Designing an antibody Fv against a putative endoribonuclease L-PSP

The target is a putative endoribonuclease L-PSP from Actinomycetes: MAVSGQVPVDADGAVVGIDDPERQMRQVFHNLGVALAAAGSGFDRLLRITVYLTDLADLAVFRQVRDEHLDPAELPASSLVQVAGLVNPAFRVEIDALAAR

The starting Fv, numbered sequentially along each chain: VH: EVQLVESGGGLVQPGGSLRLSCEASEITLQINFMNWVRQAPGKGLEWVSIILLSGKTFYADSVKGRFTISRDNSKNTMYLQMNSLRAEDTAVYYCAREENPEVLDFWGQGTLVTVSS VL: QSVLTQPPSVSAAPGQKVTISCSGSSSNVRIDYLSWYQQLPGTAPKLLIYDANKRPSGIPDRFSGSKSGTSATLGITGLQTGDEADYYCGTWETGKREVVFGGGTKLTVL

Structure prediction before any mutation:
């Protein structure tokens, strides 16, 4: 199953973590977990992720937050790219995924 | 309705062991960081332990080496194994959900552990 | 030295306003993400404020939070006798995953 790109918004749709990449990444991983669970999947069933960053200076923070959520012995395939921007200029990160059921 | 129900508390002698359980409903422990927080009678809140989604665990210095947090995602249950119990471990033990982002947004009603000879 | 310091007690009359302070010991204390918890007598703590100034659904707007420097403040207006409780601030330090709590503040409504 494919999971649409998750962005750093809370349950009310408000942008979180403006100028705070760590906070944004925690929110995006949380939103990804919710989406996976709603589809009967989980982080342990990820096949791949695609990570879109607006600033590669955030890469170390991404790895830190990923390692809070994913088992480092069973990481999915991944692509991480820098993009010129995301749909909201306040977003620093977006992640989409493919997962098994 | 989100519910967290702690169980396994009771009276135990110093040096004894107990295993606490926290059973969740309406939330999936697999997508939440789960914490144990305790409160000694008449005292404030003291954080005890967290288990991250990766399975990584952290402990307060006062319990390191004696307590072990774990979870069983298939039972939607978190555990706290408490060994080598001391009088100062006497407290109500709460499980608390840390829904990312880093907020203890939901708490169980607690289970009392009394360590006394 | 406590990482988070709160006054041990505050009091005010019904209908009045009270503030409760929570001071961090250093810039490593993440005040921007500080939460306030209400613990009514004989009950579990309940989230009151998160991210220093946000209210969860169901919390009335007479509860408010603010921050300045290394300190946070809980404000309660229109005090009611049902607001008598212990109030805790909680957050963490940069680089640590443990939650730290203040010592708690007992609010008495006279």
């Amino acid at each position: 199953m494919a999971v649409s790109g998750q962005v750093p918004v809370d349950a009310d749709g408000a942008v979180v973590g403006i100028d705070d990449p760590e906070r944004q990444m925690r929110q995006v991983f949380h939103n990804l977990g919710v989406a996976l669970a709603a589809a009967g999947s989980g982080f342990d069933r990820l096949l791949r992720i695609t990570v879109y960053l607006t600033d590669l200076a955030d890469l170390a923070v991404f790895r830190q937050v990923r390692d809070e959520h994913l088992d480092p012995a069973e990481l999915p395939a991944s692509s991480l790219v820098q993009v010129a921007g995301l749909v909201n200029p306040a977003f620093r990160v977006e992640i989409d995924a493919l997962a098994a059921r | 309705e989100v519910q967290l129900v702690e169980s396994g508390g009771g009276l135990v002698q110093p040096g004894g062991s107990l295993r606490l359980s926290c059973e969740a409903s309406e939330i999936t422990l697999q997508i939440n960081f789960m914490n144990w927080v305790r409160q000694a009678p008449g005292k404030g809140l003291e954080w005890v332990s967290i288990i991250l989604l990766s399975g990584k665990t952290f402990y307060a210095d006062s319990v390191k080496g004696r307590f072990t947090i774990s979870r069983d995602n298939s039972k939607n249950t978190m555990y706290l194994q408490m060994n080598s119990l001391r009088a100062e471990d006497t407290a109500v033990y709460y499980c608390a959900r840390e829904e990312n982002p880093e907020v203890l947004d939901f708490w169980g009603q607690g289970t009392l552990v009394t360590v006394s000879s | 030295q406590s990482v988070l310091t709160q006054p041990p007690s505050v009091s005010a009359a019904p209908g009045q306003k009270v503030t409760i302070s929570c001071s961090g010991s250093s810039s490593n204390v993440r005040i921007d993400y500080l939460s306030w918890y209400q613990q009514l007598p004989g009950t579990a703590p309940k989230l009151l404020i998160y991210d220093a100034n946000k209210r969860p659904s169901g919390i009335p707007d007479r509860f408010s939070g603010s921050k300045s420097g290394t300190s946070a403040t809980l404000g309660i207006t229109g005090l009611q006798t049902g607001d008598e409780a212990d109030y805790y601030c909680g957050t963490w330090e940069t680089g640590k995953r443990e939650v730290v709590f203040g010592g708690g503040t007992k609010l008495t409504v006279l």

All structures and binding outcomes here are computed predictions, not measurements.

1. What does heavy-chain N100T do to a site that packs against target R26 and H30 and hydrogen-bonds to H69 and the R26 backbone? Predicted binding is essentially unchanged, so the starting design stays. Threonine only grazes target R23 and H30, suggesting that the asparagine's hydrogen bonds contribute little overall.

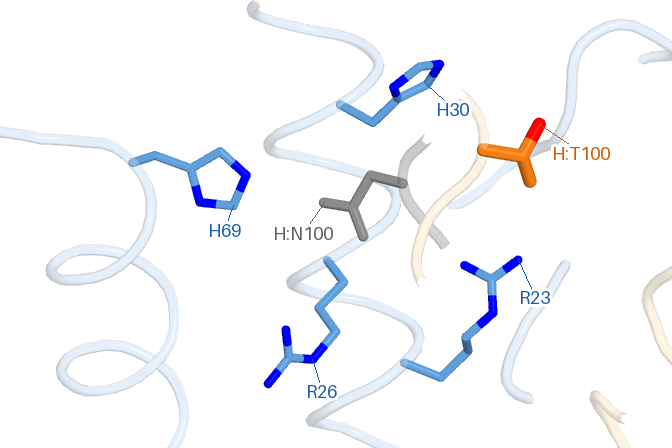
Heavy-chain N100T near target R23, R26, H30 and H69, with the old side chain gray, the new one orange and target residues blue. Each close-up shows one of several predicted models, with close polar atoms joined by dashes; the discussion ignores those that don't recur across predictions.

2. How does heavy-chain N100Y fare in place of that same hydrogen-bonding asparagine? Predicted binding improves, making this the best design so far. Tyrosine merely brushes target A11, R23 and Q27. Heavy-chain I27 gains packing on target A37, while light-chain R30 loses its salt bridge to target E22. These contacts offer no clear explanation.

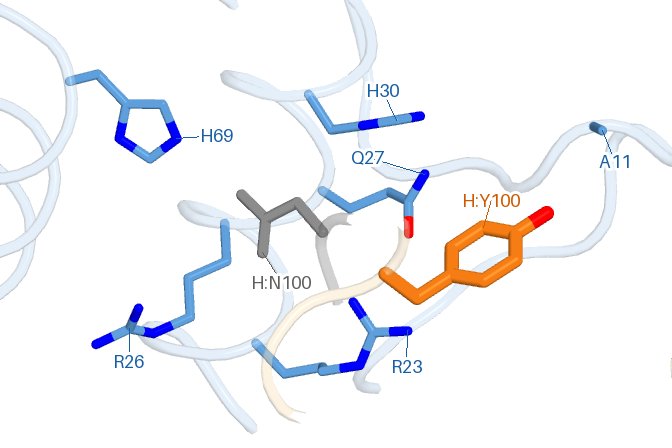
Heavy-chain N100Y with target A11, R23, R26, Q27, H30 and H69.

3. What follows from heavy-chain L53V, Y100T and L104I together? L53 packs on target F43 and H69 and bonds backbone to backbone with E68; Y100 makes glancing contacts, and L104 no steady ones. Predicted binding is improved, and all three carry forward. V53 keeps the leucine's contacts, and heavy-chain S54 gains packing on target H69 and L70. The smaller valine may let this loop settle closer, though its effect is not isolated.

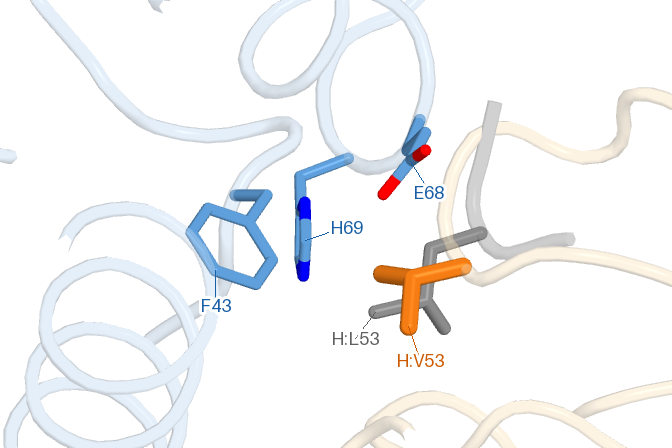
Heavy-chain L53V with target F43, E68 and H69.

4. What happens with heavy-chain L52I and light-chain G95Y, where the leucine rests on target E68 and the glycine skims E22 and Q64? Predicted binding is greatly reduced, and both are dropped. I52 still meets target E68, while Y95 finds no steady partner. Branching near the backbone at 52 or lost glycine flexibility at 95 could be responsible.

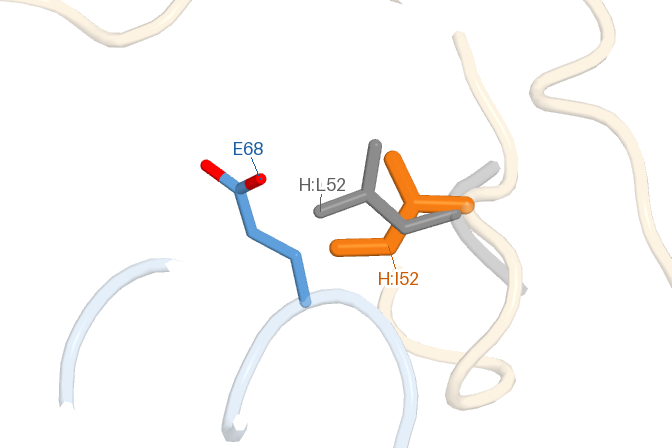
Heavy-chain L52I beside target E68.

5. What comes of light-chain V29L and R97M, given that V29 has no steady target contact and R97 lies near the like-charged target R26? The pair improves predicted binding and joins the best design so far. M97 lightly touches target R26 and E68, and heavy-chain P101 gains packing on target R23 and Q27. Relief of charge repulsion may help in this setting, but V29L could also contribute.

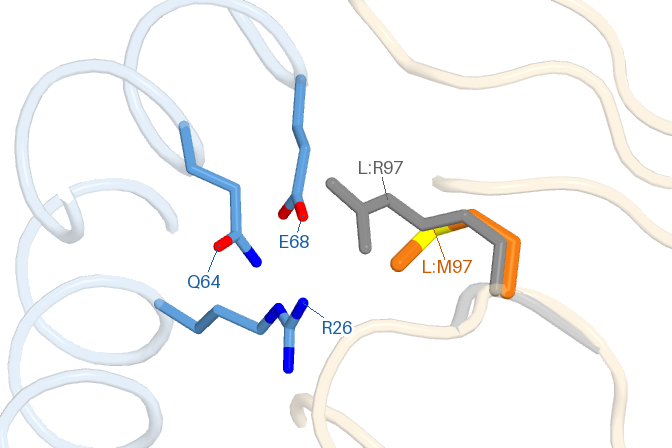
Light-chain R97M with target R26, Q64 and E68.

6. How do heavy-chain F33Y, V53A and S54D combine with light-chain D51W? The heavy-chain residues together cover target F43 and the D67 to L70 stretch, while D51 grazes target R23. Predicted binding falls sharply, and the set is discarded. No reliable bound arrangement emerges, so any reason is tentative: aspartate may be repelled by acidic target D67 and E68, and alanine may leave a gap.

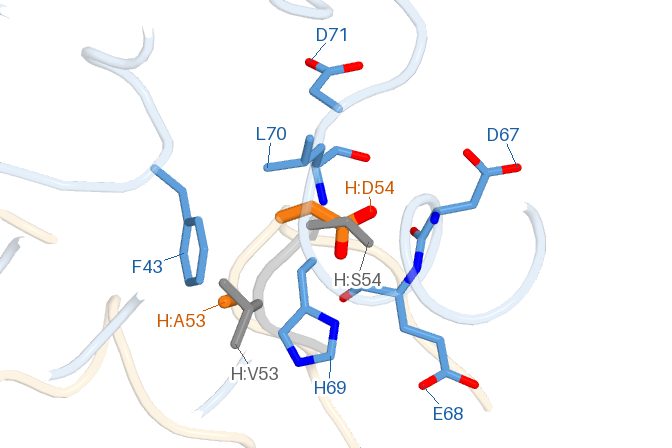
Heavy-chain S54D and V53A, laid onto the earlier design's pose, with target F43, D67, E68, H69, L70 and D71.

7. What about heavy-chain P101S with light-chain D51H and G95V? P101 lies against target R23, R26, Q27 and H30; D51 and G95 skim target R23 and E22, respectively. A large reduction in predicted binding rules the set out. The binder shifts, and although H51 packs on target R23, neither S101 nor V95 holds a contact. Losing the proline's nonpolar packing is one plausible cause.

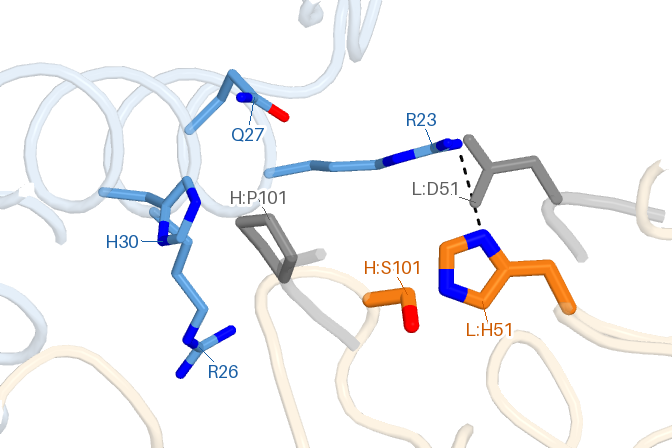
Heavy-chain P101S and light-chain D51H with target R23, R26, Q27 and H30.

8. What does heavy-chain P101V do alone, replacing the ring that rests on target R23, R26, Q27 and H30? Predicted binding is reduced, so proline stays. Valine keeps target R23 and Q27 but loses R26 and H30, and light-chain K54 loses its salt bridge to target D10. With these neighbors, proline probably fits the helical surface better.

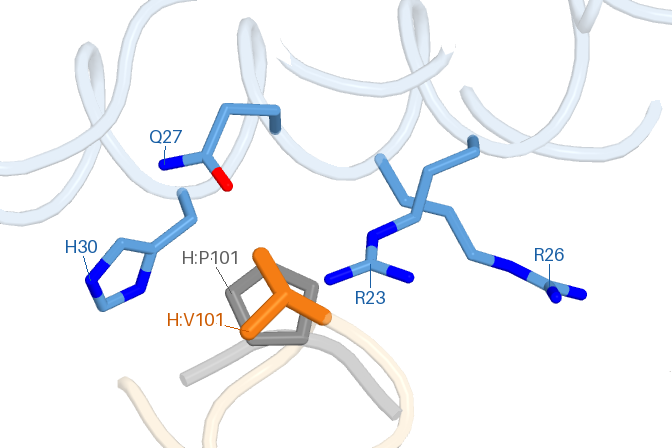
Heavy-chain P101V with target R23, R26, Q27 and H30.

9. What if heavy-chain P101V, at that same packing site, accompanies light-chain E98G, at a position without steady target contact? Predicted binding is greatly reduced, and neither is kept. Valine now only brushes target R23, and light-chain R30 and K54 lose salt bridges to target E22 and D10. Glycine might loosen its loop, indirectly adding to the cost.

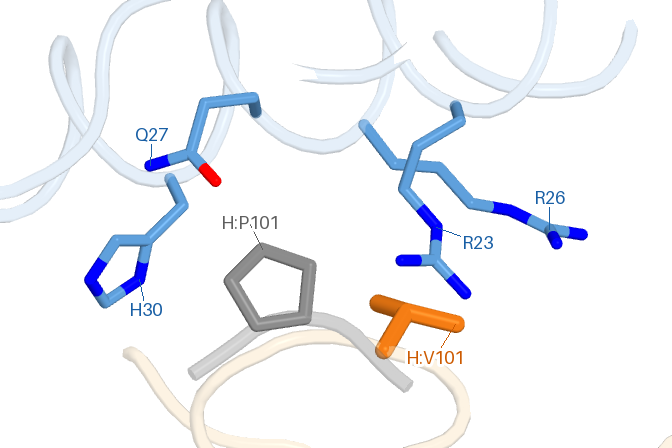
Heavy-chain P101V, in the variant with light-chain E98G, near target R23, R26, Q27 and H30.

10. Where do heavy-chain F33S and light-chain D51A, K54S and G95R lead? F33 packs on target E68 and H69, K54 pairs with target D10, and D51 and G95 graze target R23 and E22. They lead to much reduced predicted binding and are set aside. None of the new residues holds a contact, and heavy-chain V53 loses its backbone bond to target E68. Removing the aromatic ring may undermine that patch, though the causes cannot be separated.

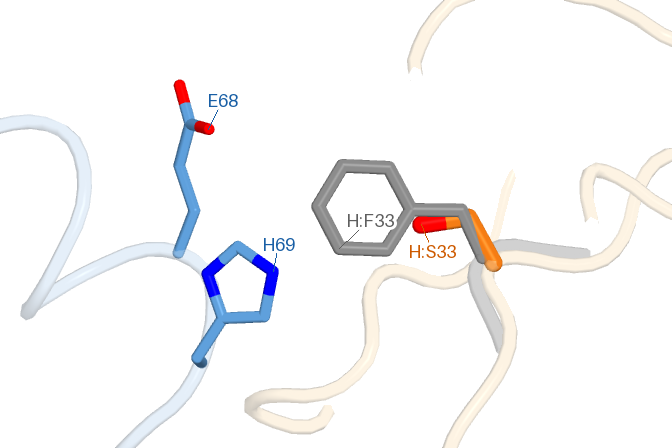
Heavy-chain F33S with target E68 and H69.

11. What results from heavy-chain E99S and P101V with light-chain W92N and M97R? E99 packs and hydrogen-bonds with target H30, P101 covers target R23, R26, Q27 and H30, W92 has no steady contact, and M97 brushes target R26 and E68. Predicted binding improves, giving a new best design so far.

S99 and N92 have no steady contacts, but V101 packs and makes a backbone hydrogen bond with target R23, and heavy-chain T100 bonds to target Q27. R97, still near target R26, now forms a salt bridge with E68 that may offset the repulsion. Since P101V alone was unfavorable, its value apparently depends on the accompanying substitutions.

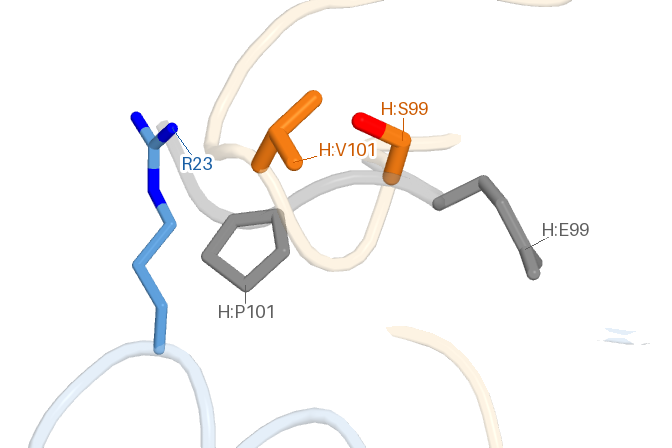
Heavy-chain P101V and E99S near target R23, with the old binder laid onto the new pose.

12. What is the effect of heavy-chain I31M and light-chain R97L, where I31 packs on target G33, V34 and F43, and R97 pairs with target E68? Predicted binding drops steeply, so both are rejected. Methionine misses target V34, leucine cannot form the salt bridge, and heavy-chain T100 and V101 lose their hydrogen bonds. Poorer hydrophobic fit and the missing charge pair may both matter.

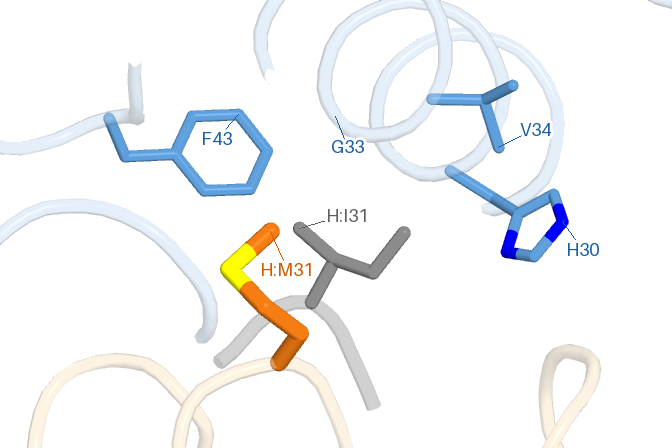
Heavy-chain I31M with target H30, G33, V34 and F43.

13. How do heavy-chain F33W and L52P behave, when both original residues pack on target E68 and F33 also meets H69? Predicted binding is far lower, and neither carries forward. Tryptophan keeps the ring's contacts, but proline scarcely reaches target E68. Proline may distort the loop, or the larger ring may crowd it.

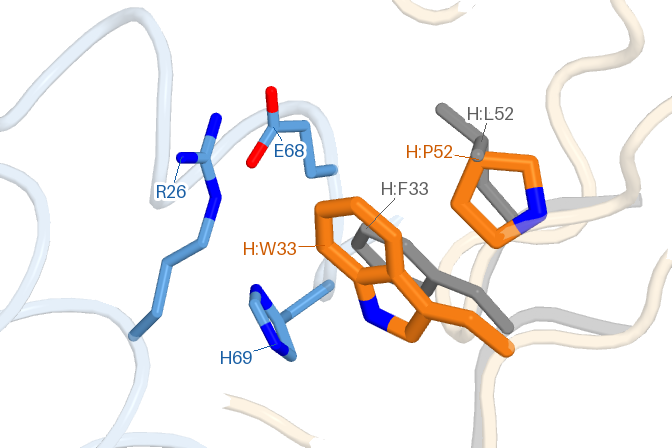
Heavy-chain F33W and L52P with target R26, E68 and H69.

14. What do heavy-chain F58Y and light-chain K96S and E98G do at positions lacking steady target contacts? They leave predicted binding about unchanged and are not adopted. The new residues also stay clear of the target, which probably explains this. E98G is therefore not always costly, despite step 9.

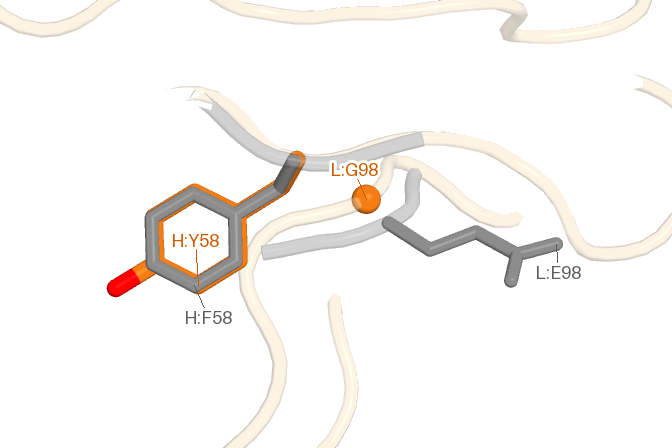
Heavy-chain F58Y and light-chain E98G, with no target residue close enough to be drawn.

15. What happens with heavy-chain L52E and S54P? L52 packs on target E68, while S54 hydrogen-bonds to the target's D67 and E68 backbone and packs on E68 through L70. Predicted binding is greatly reduced, and the pair is dropped. P54 packs along target E68 to D71 but cannot donate hydrogen bonds, and E52 barely reaches the like-charged E68. Heavy-chain V53 and light-chain R97 also lose their bonds to that target residue. Broken backbone pairing and charge repulsion are both likely causes.

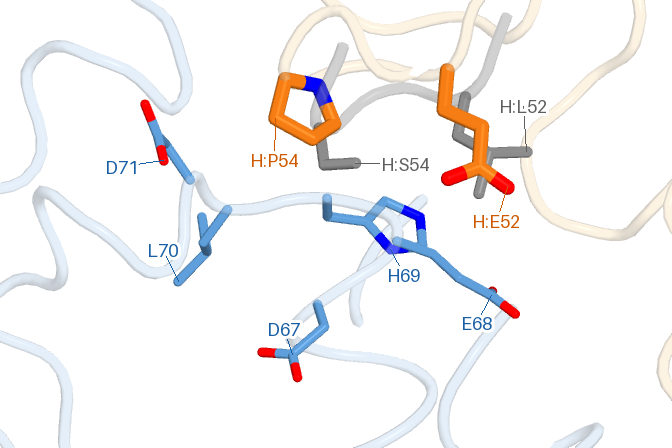
Heavy-chain S54P and L52E with target D67, E68, H69, L70 and D71.

The best design overall comes from step 11, with predicted binding greatly improved over the start: VH: EVQLVESGGGLVQPGGSLRLSCEASEITLQINFMNWVRQAPGKGLEWVSIILVSGKTFYADSVKGRFTISRDNSKNTMYLQMNSLRAEDTAVYYCARESTVEVIDFWGQGTLVTVSS VL: QSVLTQPPSVSAAPGQKVTISCSGSSSNLRIDYLSWYQQLPGTAPKLLIYDANKRPSGIPDRFSGSKSGTSATLGITGLQTGDEADYYCGTNETGKREVVFGGGTKLTVL

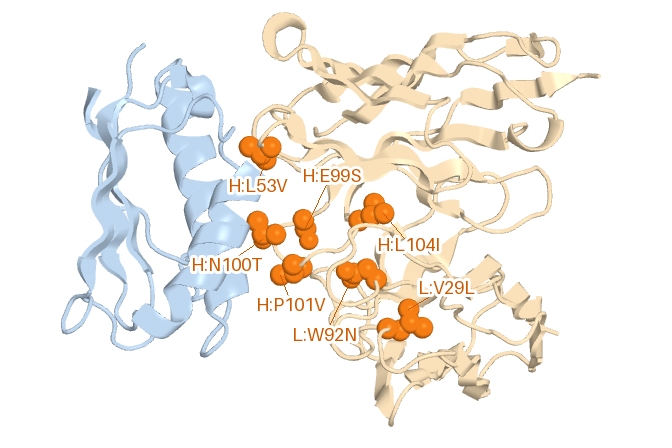
The whole final complex, with the target pale blue, the binder pale orange and side chains that differ from the start as orange spheres.

Around target D67 to L70, the predictions favor heavy-chain F33, L52, V53 and S54: an aromatic ring, aliphatic side chains and a small hydrogen-bond donor, with backbone pairing to E68. Beside them, branched, hydrophobic heavy-chain I31 covers target G33, V34 and F43, and heavy-chain Q30 hydrogen-bonds to target D44.

Along the target's R23 to H30 helix, they favor polar heavy-chain T100 and compact, nonpolar V101, the latter only alongside its step 11 partners. Acidic heavy-chain E102 and light-chain D51 pair with target R26 and R23. Light-chain R97 appears useful when it reaches target E68.

The predictions argue against acids or proline at heavy-chain 52 and 54, replacing heavy-chain F33, and adding a side chain at light-chain G95. These substitutions were only tested in combinations, so each warning remains an inference.